Student: The target is a C40 family peptidase from Nesterenkonia: MVPASTTSESSSGGDGSVVGAAHDGLGTPYVWGGKDASGWDCSGFASWAYAQAGKDIPSNTYAMMDSMEQVSEPSPGDLVIQNGGAHVAIYVGNGQLIGANNPGVGTTMYSLDSPYWQTDMFLTA

The starting nanobody is: QVQLVESGGGVVQPGRSLRLSCAASGSVSSLENMGWYRQAPGKQRELVASISIEYGRTNYADSVKGRFTISRDNSKNTMYLQMNSLKPEDTAVYYCYAVPYAYLLLSPEEPGIYWGQGTQVTVSS

Predicted structure:
């Protein structure tokens, strides 16, 4: 009865979801200022993943923080702002994030509980 | 490598002020942002305030807006947190942090965030 109106599911299979796009991005190189699948930075990856799901979000963390709704608990697909606003990743469920973290690791999956990535807030579209 | 040394914590009565300092040394030109987190007993570490190094953009937790001010003295590589109108709920260990530009982190072993040792702030009547 209650629709999942907070998630914009545009396909019947899971293709076209933010989480699905995030998984598709794993292994892509980190490129400062990049915004497409040849290489991206953290906010470029996040905005790219959202675009695959038909959603427009800002492509920098500070604009995301200014315009997106903060929530106390993340749902799969929500953004996770980290390290004083310097980083953003996508929550993919089960305590796991996918993010374009830095050139040393590229686009990788990691734990929300990581001691190296201090979580500041969760944002929902 | 960056080293961070906090000072200025202590025990004060509600309504009083403290000024925390964080002196940074080492590869300080590599830093993108700095700021403070705090952790009260039994609570998760939370962002208090941040400042971008290049642009001076600041961000504050809602709970401290209008009472705390972050600032930076570039000539001394020192960051300050002026804490006015202190409340018992401000009691915590305050940790200075610094985040390098992600594009400079070329190996998986490089830290994405540096931490100070922490300084205790206790507000009690």
């Amino acid at each position: 009865m209650v629709p999942a109106s907070t998630t914009s599911e545009s396909s019947s299979g899971g293709d076209g979801s933010v989480v699905g796009a995030a998984h598709d991005g794993l292994g892509t190189p980190y490129v400062w200022g990049g915004k497409d699948a040849s290489g991206w930075d953290c906010s470029g990856f996040a905005s790219w993943a959202y675009a695959q799901a038909g959603k427009d979000i800002p492509s920098n963390t500070y604009a995301m923080m200014d315009s997106m709704e903060q929530v106390s608990e993340p749902s799969p697909g929500d953004l996770v702002i980290q390290n004083g606003g310097a980083h953003v990743a996508i929550y993919v469920g089960n305590g796991q994030l996918i993010g374009a973290n830095n050139p040393g690791v590229g686009t990788t999956m990691y734990s929300l509980d990581s001691p190296y990535w201090q979580t500041d807030m969760f944002l929902t579209a | 490598q960056v080293q961070l040394v906090e000072s200025g914590g202590g025990v004060v009565q509600p309504g009083r002020s403290l000024r925390l300092s964080c002196a940074a040394s080492g590869s300080v030109s590599s830093l993108e942002n700095m700021g403070w987190y705090r952790q009260a007993p039994g609570k998760q570490r939370e962002l208090v305030a941040s400042i971008s190094i290049e642009y001076g953009r600041t961000n504050y937790a809602d709970s401290v807006k209008g009472r705390f001010t972050i600032s930076r003295d570039n000539s001394k590589n020192t960051m300050y947190l002026q804490m006015n109108s202190l409340k018992p709920e401000d009691t915590a260990v305050y940790y200075c942090y610094a985040v390098p530009y992600a594009y400079l982190l070329l190996s998986p072993e490089e830290p994405g965030i540096y931490w100070g040792q922490g300084t205790q702030v206790t507000v009690s009547s």

How does it sit?

Tutor: Structures and outcomes here all come from comparing computed predictions, with nothing measured. Numbering is sequential along each chain, not by an antibody scheme. Binder Tyr37, Leu47, Ser50 and Tyr97 gather around target Gly84. CDR2 meets the target's helical Tyr62 and Met65, while CDR3 reaches its loops at Tyr30, Trp32 and Asn102 through Val105.

Student: Does mutating binder Leu105 to Met and Ile113 to Val weaken binding?

Tutor: Yes, it is predicted to. Both CDR3 positions keep their target partners, Asn102 and Gly104 for 105 and Asn83 for 113, so the contacts don't explain it.

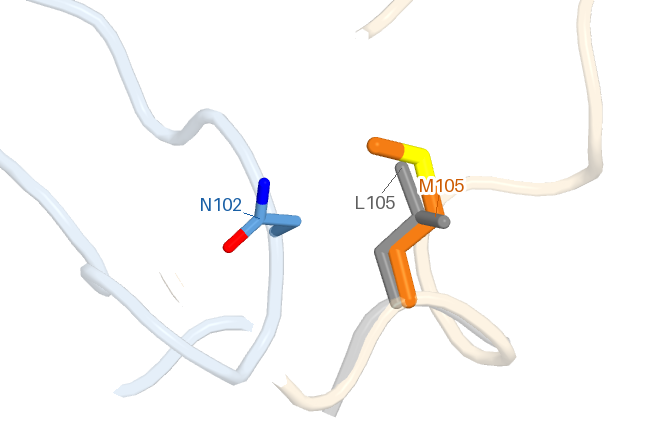
Leu105 to Met beside target Asn102, with the old side chain gray, the new one orange and the target blue. Throughout, dashed lines are the polar contacts of just the one model drawn; the text counts only contacts that most of the models share.

Student: Does binding get worse or better with Ile113 to Val alone?

Tutor: Worse, the prediction says. Valine still rests against target Asn83 but, being one carbon smaller, may fill the space less well.

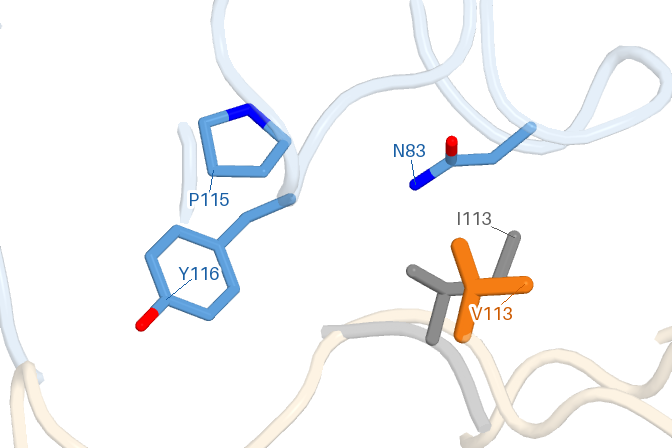
Ile113 to Val near target Asn83, Pro115 and Tyr116.

Student: How does Glu32 to Leu with Ser107 to Leu stack up against the current lead, still the starting design?

Tutor: Behind it in predicted binding. Leu32 in CDR1 leans more fully on target Ala86, and position 107 still only grazes target Gly104. Losses elsewhere, including binder Ser50's hydrogen bond to target Gly84, may outweigh the gains.

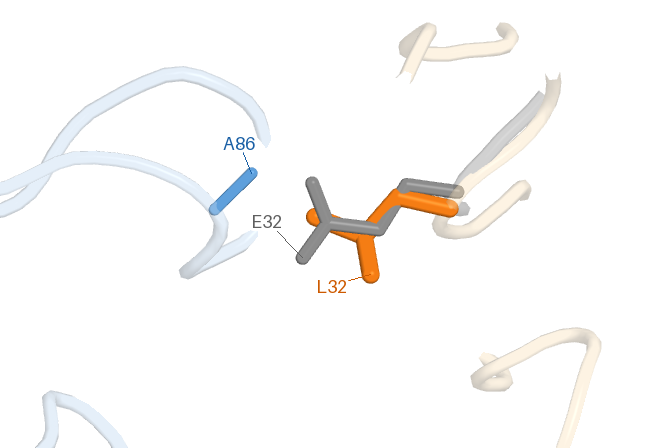
Glu32 to Leu beside target Ala86.

Student: Does Ser50 to Gln with Tyr103 to Asp weaken binding?

Tutor: Yes, greatly, as modelled, and the variant has no reliable placement. Ser50 normally hydrogen-bonds to target Gly84, and Tyr103 lies against target Trp32. Crowding at the first or lost aromatic packing at the second could be responsible.

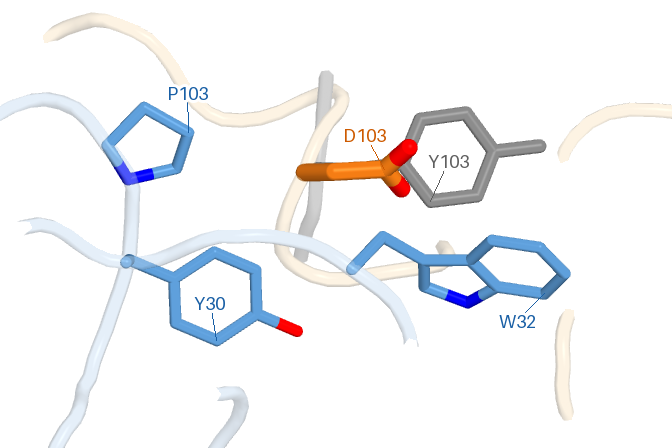
Tyr103 to Asp near target Tyr30, Trp32 and Pro103.

Student: Is binding worse or better with Tyr97 to Ser?

Tutor: Far worse in the prediction, with no trustworthy pose. The tyrosine covers target Gly84, and serine is probably too small to replace a ring lying against exposed backbone.

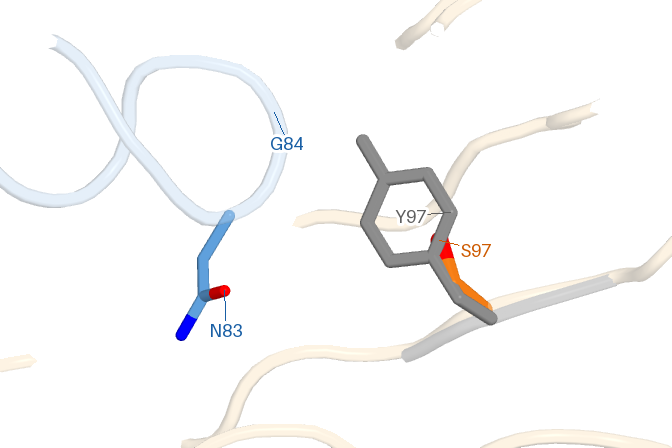
Tyr97 to Ser, laid onto the earlier design's pose, near target Asn83 and Gly84.

Student: How does Leu105 to Asn with Gly112 to Ser compare?

Tutor: Ahead in predicted binding, so it becomes the current lead. Asn105 keeps leucine's contacts. Where glycine only brushes target Asn83, Ser112 hydrogen-bonds to target Tyr116's backbone and meets Trp117. That may help, though neither mutation is tested alone.

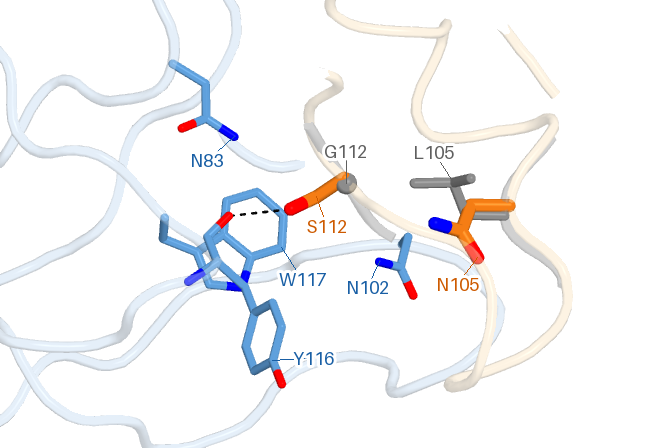
Leu105 to Asn and Gly112 to Ser with target Asn83, Asn102, Tyr116 and Trp117.

Student: Does Ser107 to Gly weaken binding?

Tutor: Yes, it is expected to. Either residue only skims target Gly104, so direct contact explains little. Binder Pro108 loses its packing there, suggesting the loop shifts.

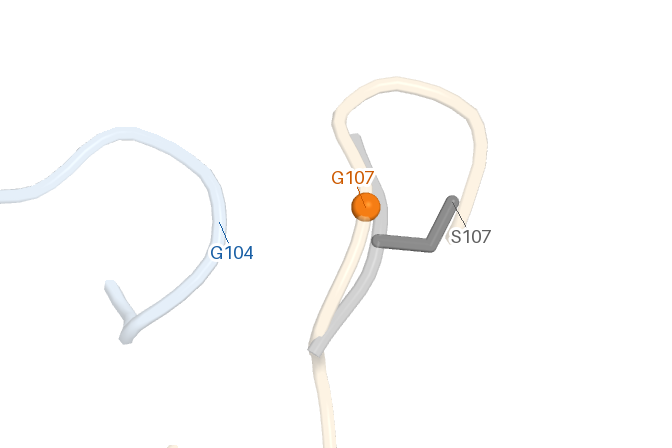
Ser107 to Gly beside target Gly104.

Student: Worse or better with Ala102 to Asn and Ser107 to Thr?

Tutor: Worse, as computed. The new asparagine keeps target Tyr30, reaches Trp117 and hydrogen-bonds to His87 and Asn101's backbone, while binder Thr107 stays marginal. Perhaps those bonds don't repay the cost of stripping water from an amide, but either mutation could be at fault.

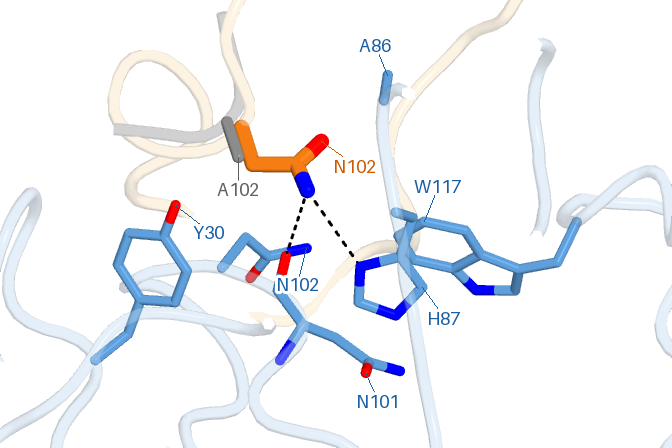
Ala102 to Asn among target Tyr30, His87, Asn101 and Trp117.

Student: How does Pro108 to Gly stack up?

Tutor: Ahead in modelled binding, and it joins the current lead. Proline's packing on target Gly104 and Val105 fades to a light touch, but hydrogen bonds appear from binder Asn33, Leu106 and Ser112 to target Tyr62, Gly104 and Asn83, respectively. Removing the rigid ring may let the binder settle better.

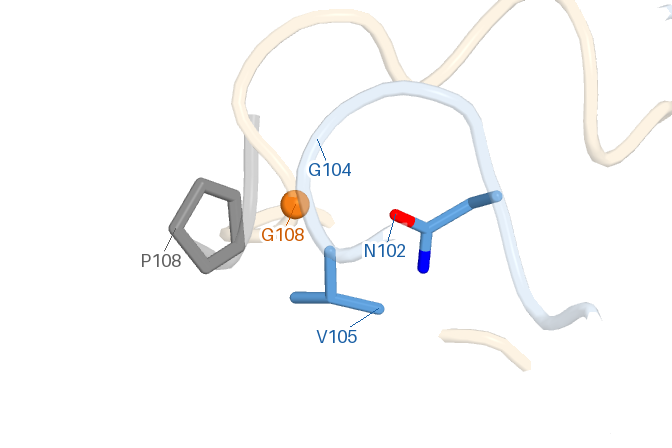
Pro108 to Gly near target Asn102, Gly104 and Val105.

Student: Does Asn105 to Phe weaken binding?

Tutor: Yes, by prediction. Phenylalanine keeps the contacts with target Asn102 and Gly104, but binder Leu106 loses its backbone bond to Gly104. The bulky ring may nudge the loop.

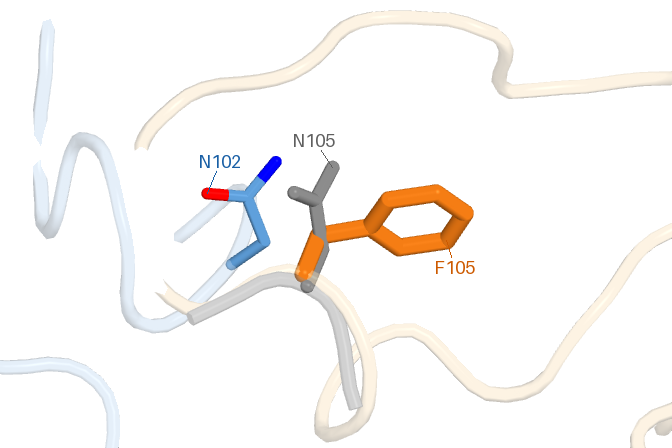
Asn105 to Phe beside target Asn102.

Student: Does binding get worse or better with Glu32 to Ile and Asn33 to Ser?

Tutor: Much worse, as modelled, with no dependable placement. Glu32 hardly reaches target Ala86, whereas Asn33 hydrogen-bonds to target Tyr62 and Gly84's backbone. Serine may be too short to bridge them, though isoleucine could also hurt.

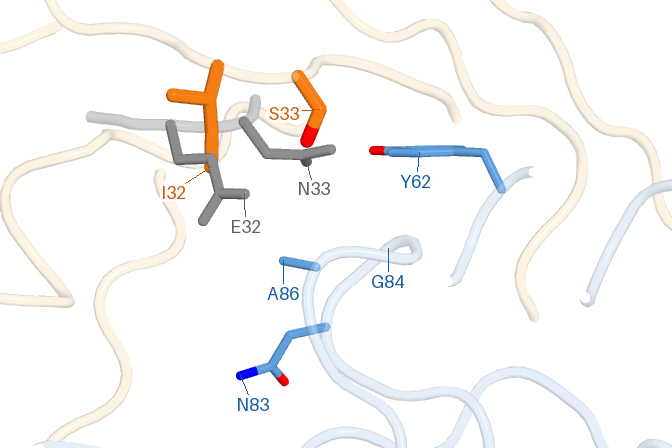
Asn33 to Ser and Glu32 to Ile near target Tyr62, Asn83, Gly84 and Ala86.

Student: Where does Asn59 to Phe with Ser112 to Lys stand?

Tutor: Ahead in predicted binding, and both carry forward. Asn59 in CDR2 only grazes target Met65, while phenylalanine nestles against Tyr62, Met65 and Met121. Lys112 gives up serine's hold on target Asn83, Tyr116 and Trp117. Covering the hydrophobic patch plausibly outweighs that, although the mutations aren't separated.

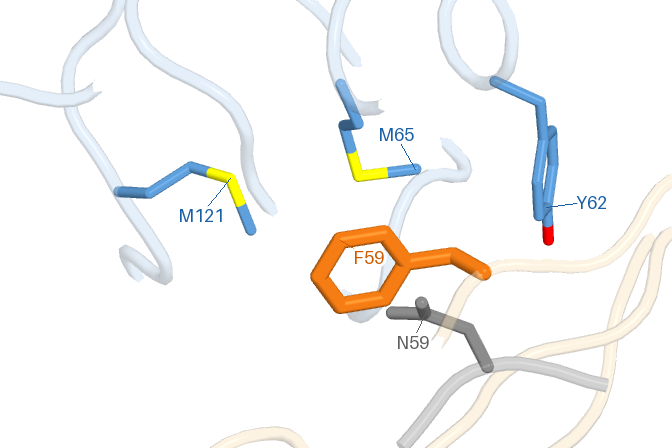
Asn59 to Phe with target Tyr62, Met65 and Met121.

Student: Does Phe59 to Asp weaken binding?

Tutor: Yes, the predicted loss is large. Aspartate keeps only Met65 from that target patch and brings a negative charge near target Asp66. Lost packing and repulsion probably both matter, despite binder Arg57's new salt bridge to Asp66.

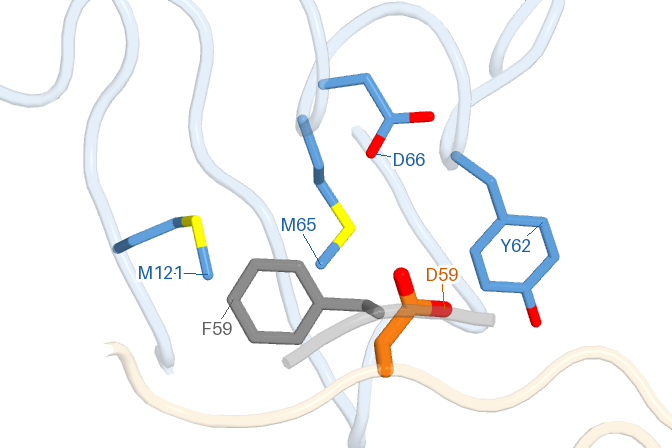
Phe59 to Asp near target Tyr62, Met65, Asp66 and Met121.

Student: Worse or better with Glu32 to Ile and Phe59 to Trp?

Tutor: Far worse, as computed. Tryptophan keeps the patch and hydrogen-bonds to target Asp66, and isoleucine reaches target Trp32. But binder Leu47, Ala102 and Tyr103 lose target Asp120, Tyr30 and Trp32, respectively. Either mutation may gain locally by displacing the rest.

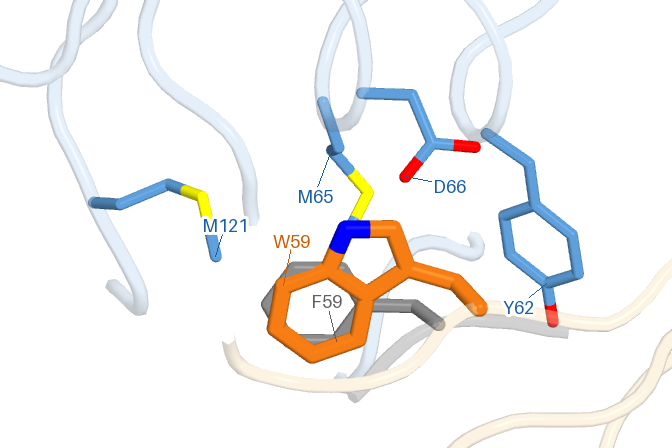
Phe59 to Trp near target Tyr62, Met65, Asp66 and Met121.

Student: How does Tyr97 to Pro with Tyr101 to Asp compare?

Tutor: Far behind in predicted binding. In the current lead, Tyr97 covers and hydrogen-bonds to target Gly84, and Tyr101 rests on target Trp32. Neither replacement holds a steady contact, so the missing rings are a likely cause.

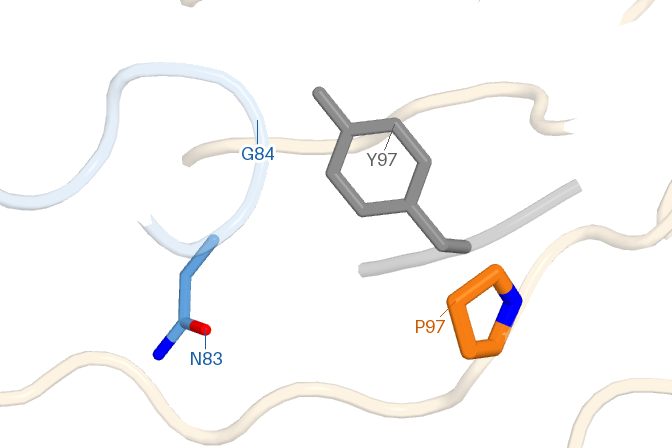
Tyr97 to Pro beside target Asn83 and Gly84.

Student: Does Ser50 to Pro with Ser107 to Gln weaken binding?

Tutor: No, predicted binding looks about the same, so the current lead stays. Proline still touches target Tyr62 but lacks serine's hydrogen bonds to it and Gly84. New backbone bonds from binder Ile51 and Ser52 to Tyr62 may compensate. Gln107 remains peripheral.

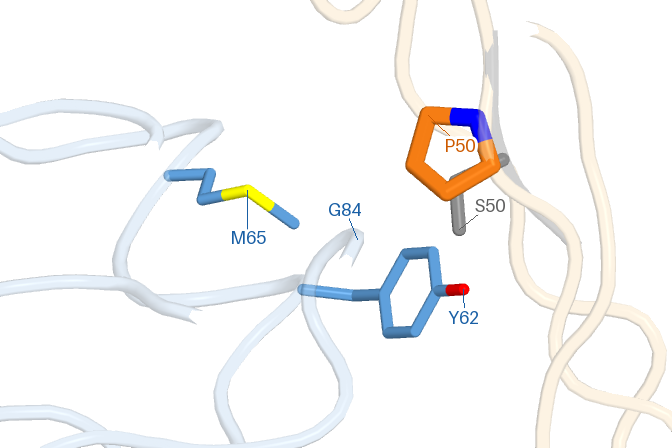
Ser50 to Pro near target Tyr62, Met65 and Gly84.

Student: Is binding worse or better with Arg57 to Thr and Phe59 to Glu?

Tutor: Worse, by prediction. Threonine keeps target Tyr62 but loses Asn60. Glutamate keeps target Tyr62 and Met65, loses Met121 and approaches Asp66, where like charges probably repel.

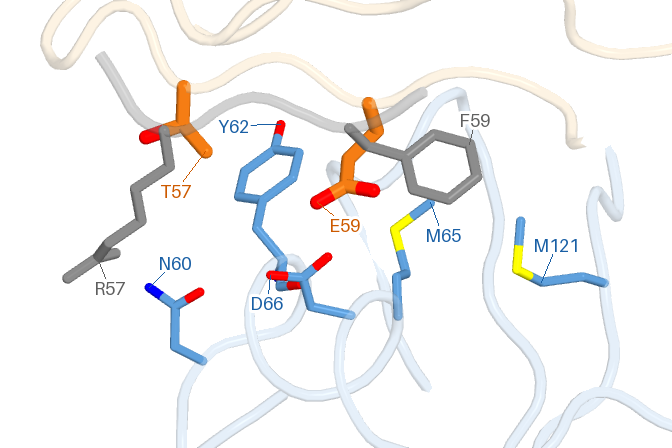
Phe59 to Glu and Arg57 to Thr near target Asn60, Tyr62, Met65, Asp66 and Met121.

Student: Which design is best overall?

Tutor: The one carrying Asn59 to Phe, Leu105 to Asn, Pro108 to Gly and Gly112 to Lys, predicted to bind far better than the start: QVQLVESGGGVVQPGRSLRLSCAASGSVSSLENMGWYRQAPGKQRELVASISIEYGRTFYADSVKGRFTISRDNSKNTMYLQMNSLKPEDTAVYYCYAVPYAYLNLSGEEPKIYWGQGTQVTVSS

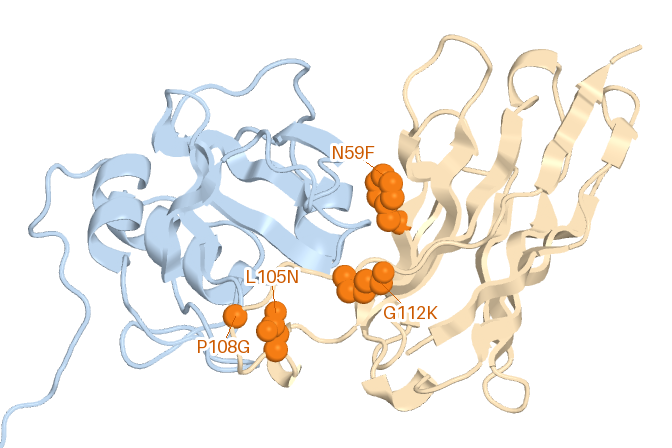
The whole final complex, with the target pale blue, the binder pale orange and side chains that differ from the start as orange spheres.

Student: So what does this target want?

Tutor: The predictions favor surrounding target Gly84 with rings and hydrogen-bond partners: binder Tyr97, Tyr37 and Asn33. They favor phenylalanine at binder 59 against the hydrophobic patch, isoleucine over valine at 113, and flexible glycine at 108. Binder Tyr101 and Tyr103 look worth keeping against target Trp32, though neither is mutated alone.

They disfavor acids at binder 59, near target Asp66, along with losing the ring at 97, phenylalanine at 105 and glycine at 107. Hydrophobic residues at binder 32 also fall behind, though always alongside another mutation. Judge any added contact by what happens to the rest of the interface.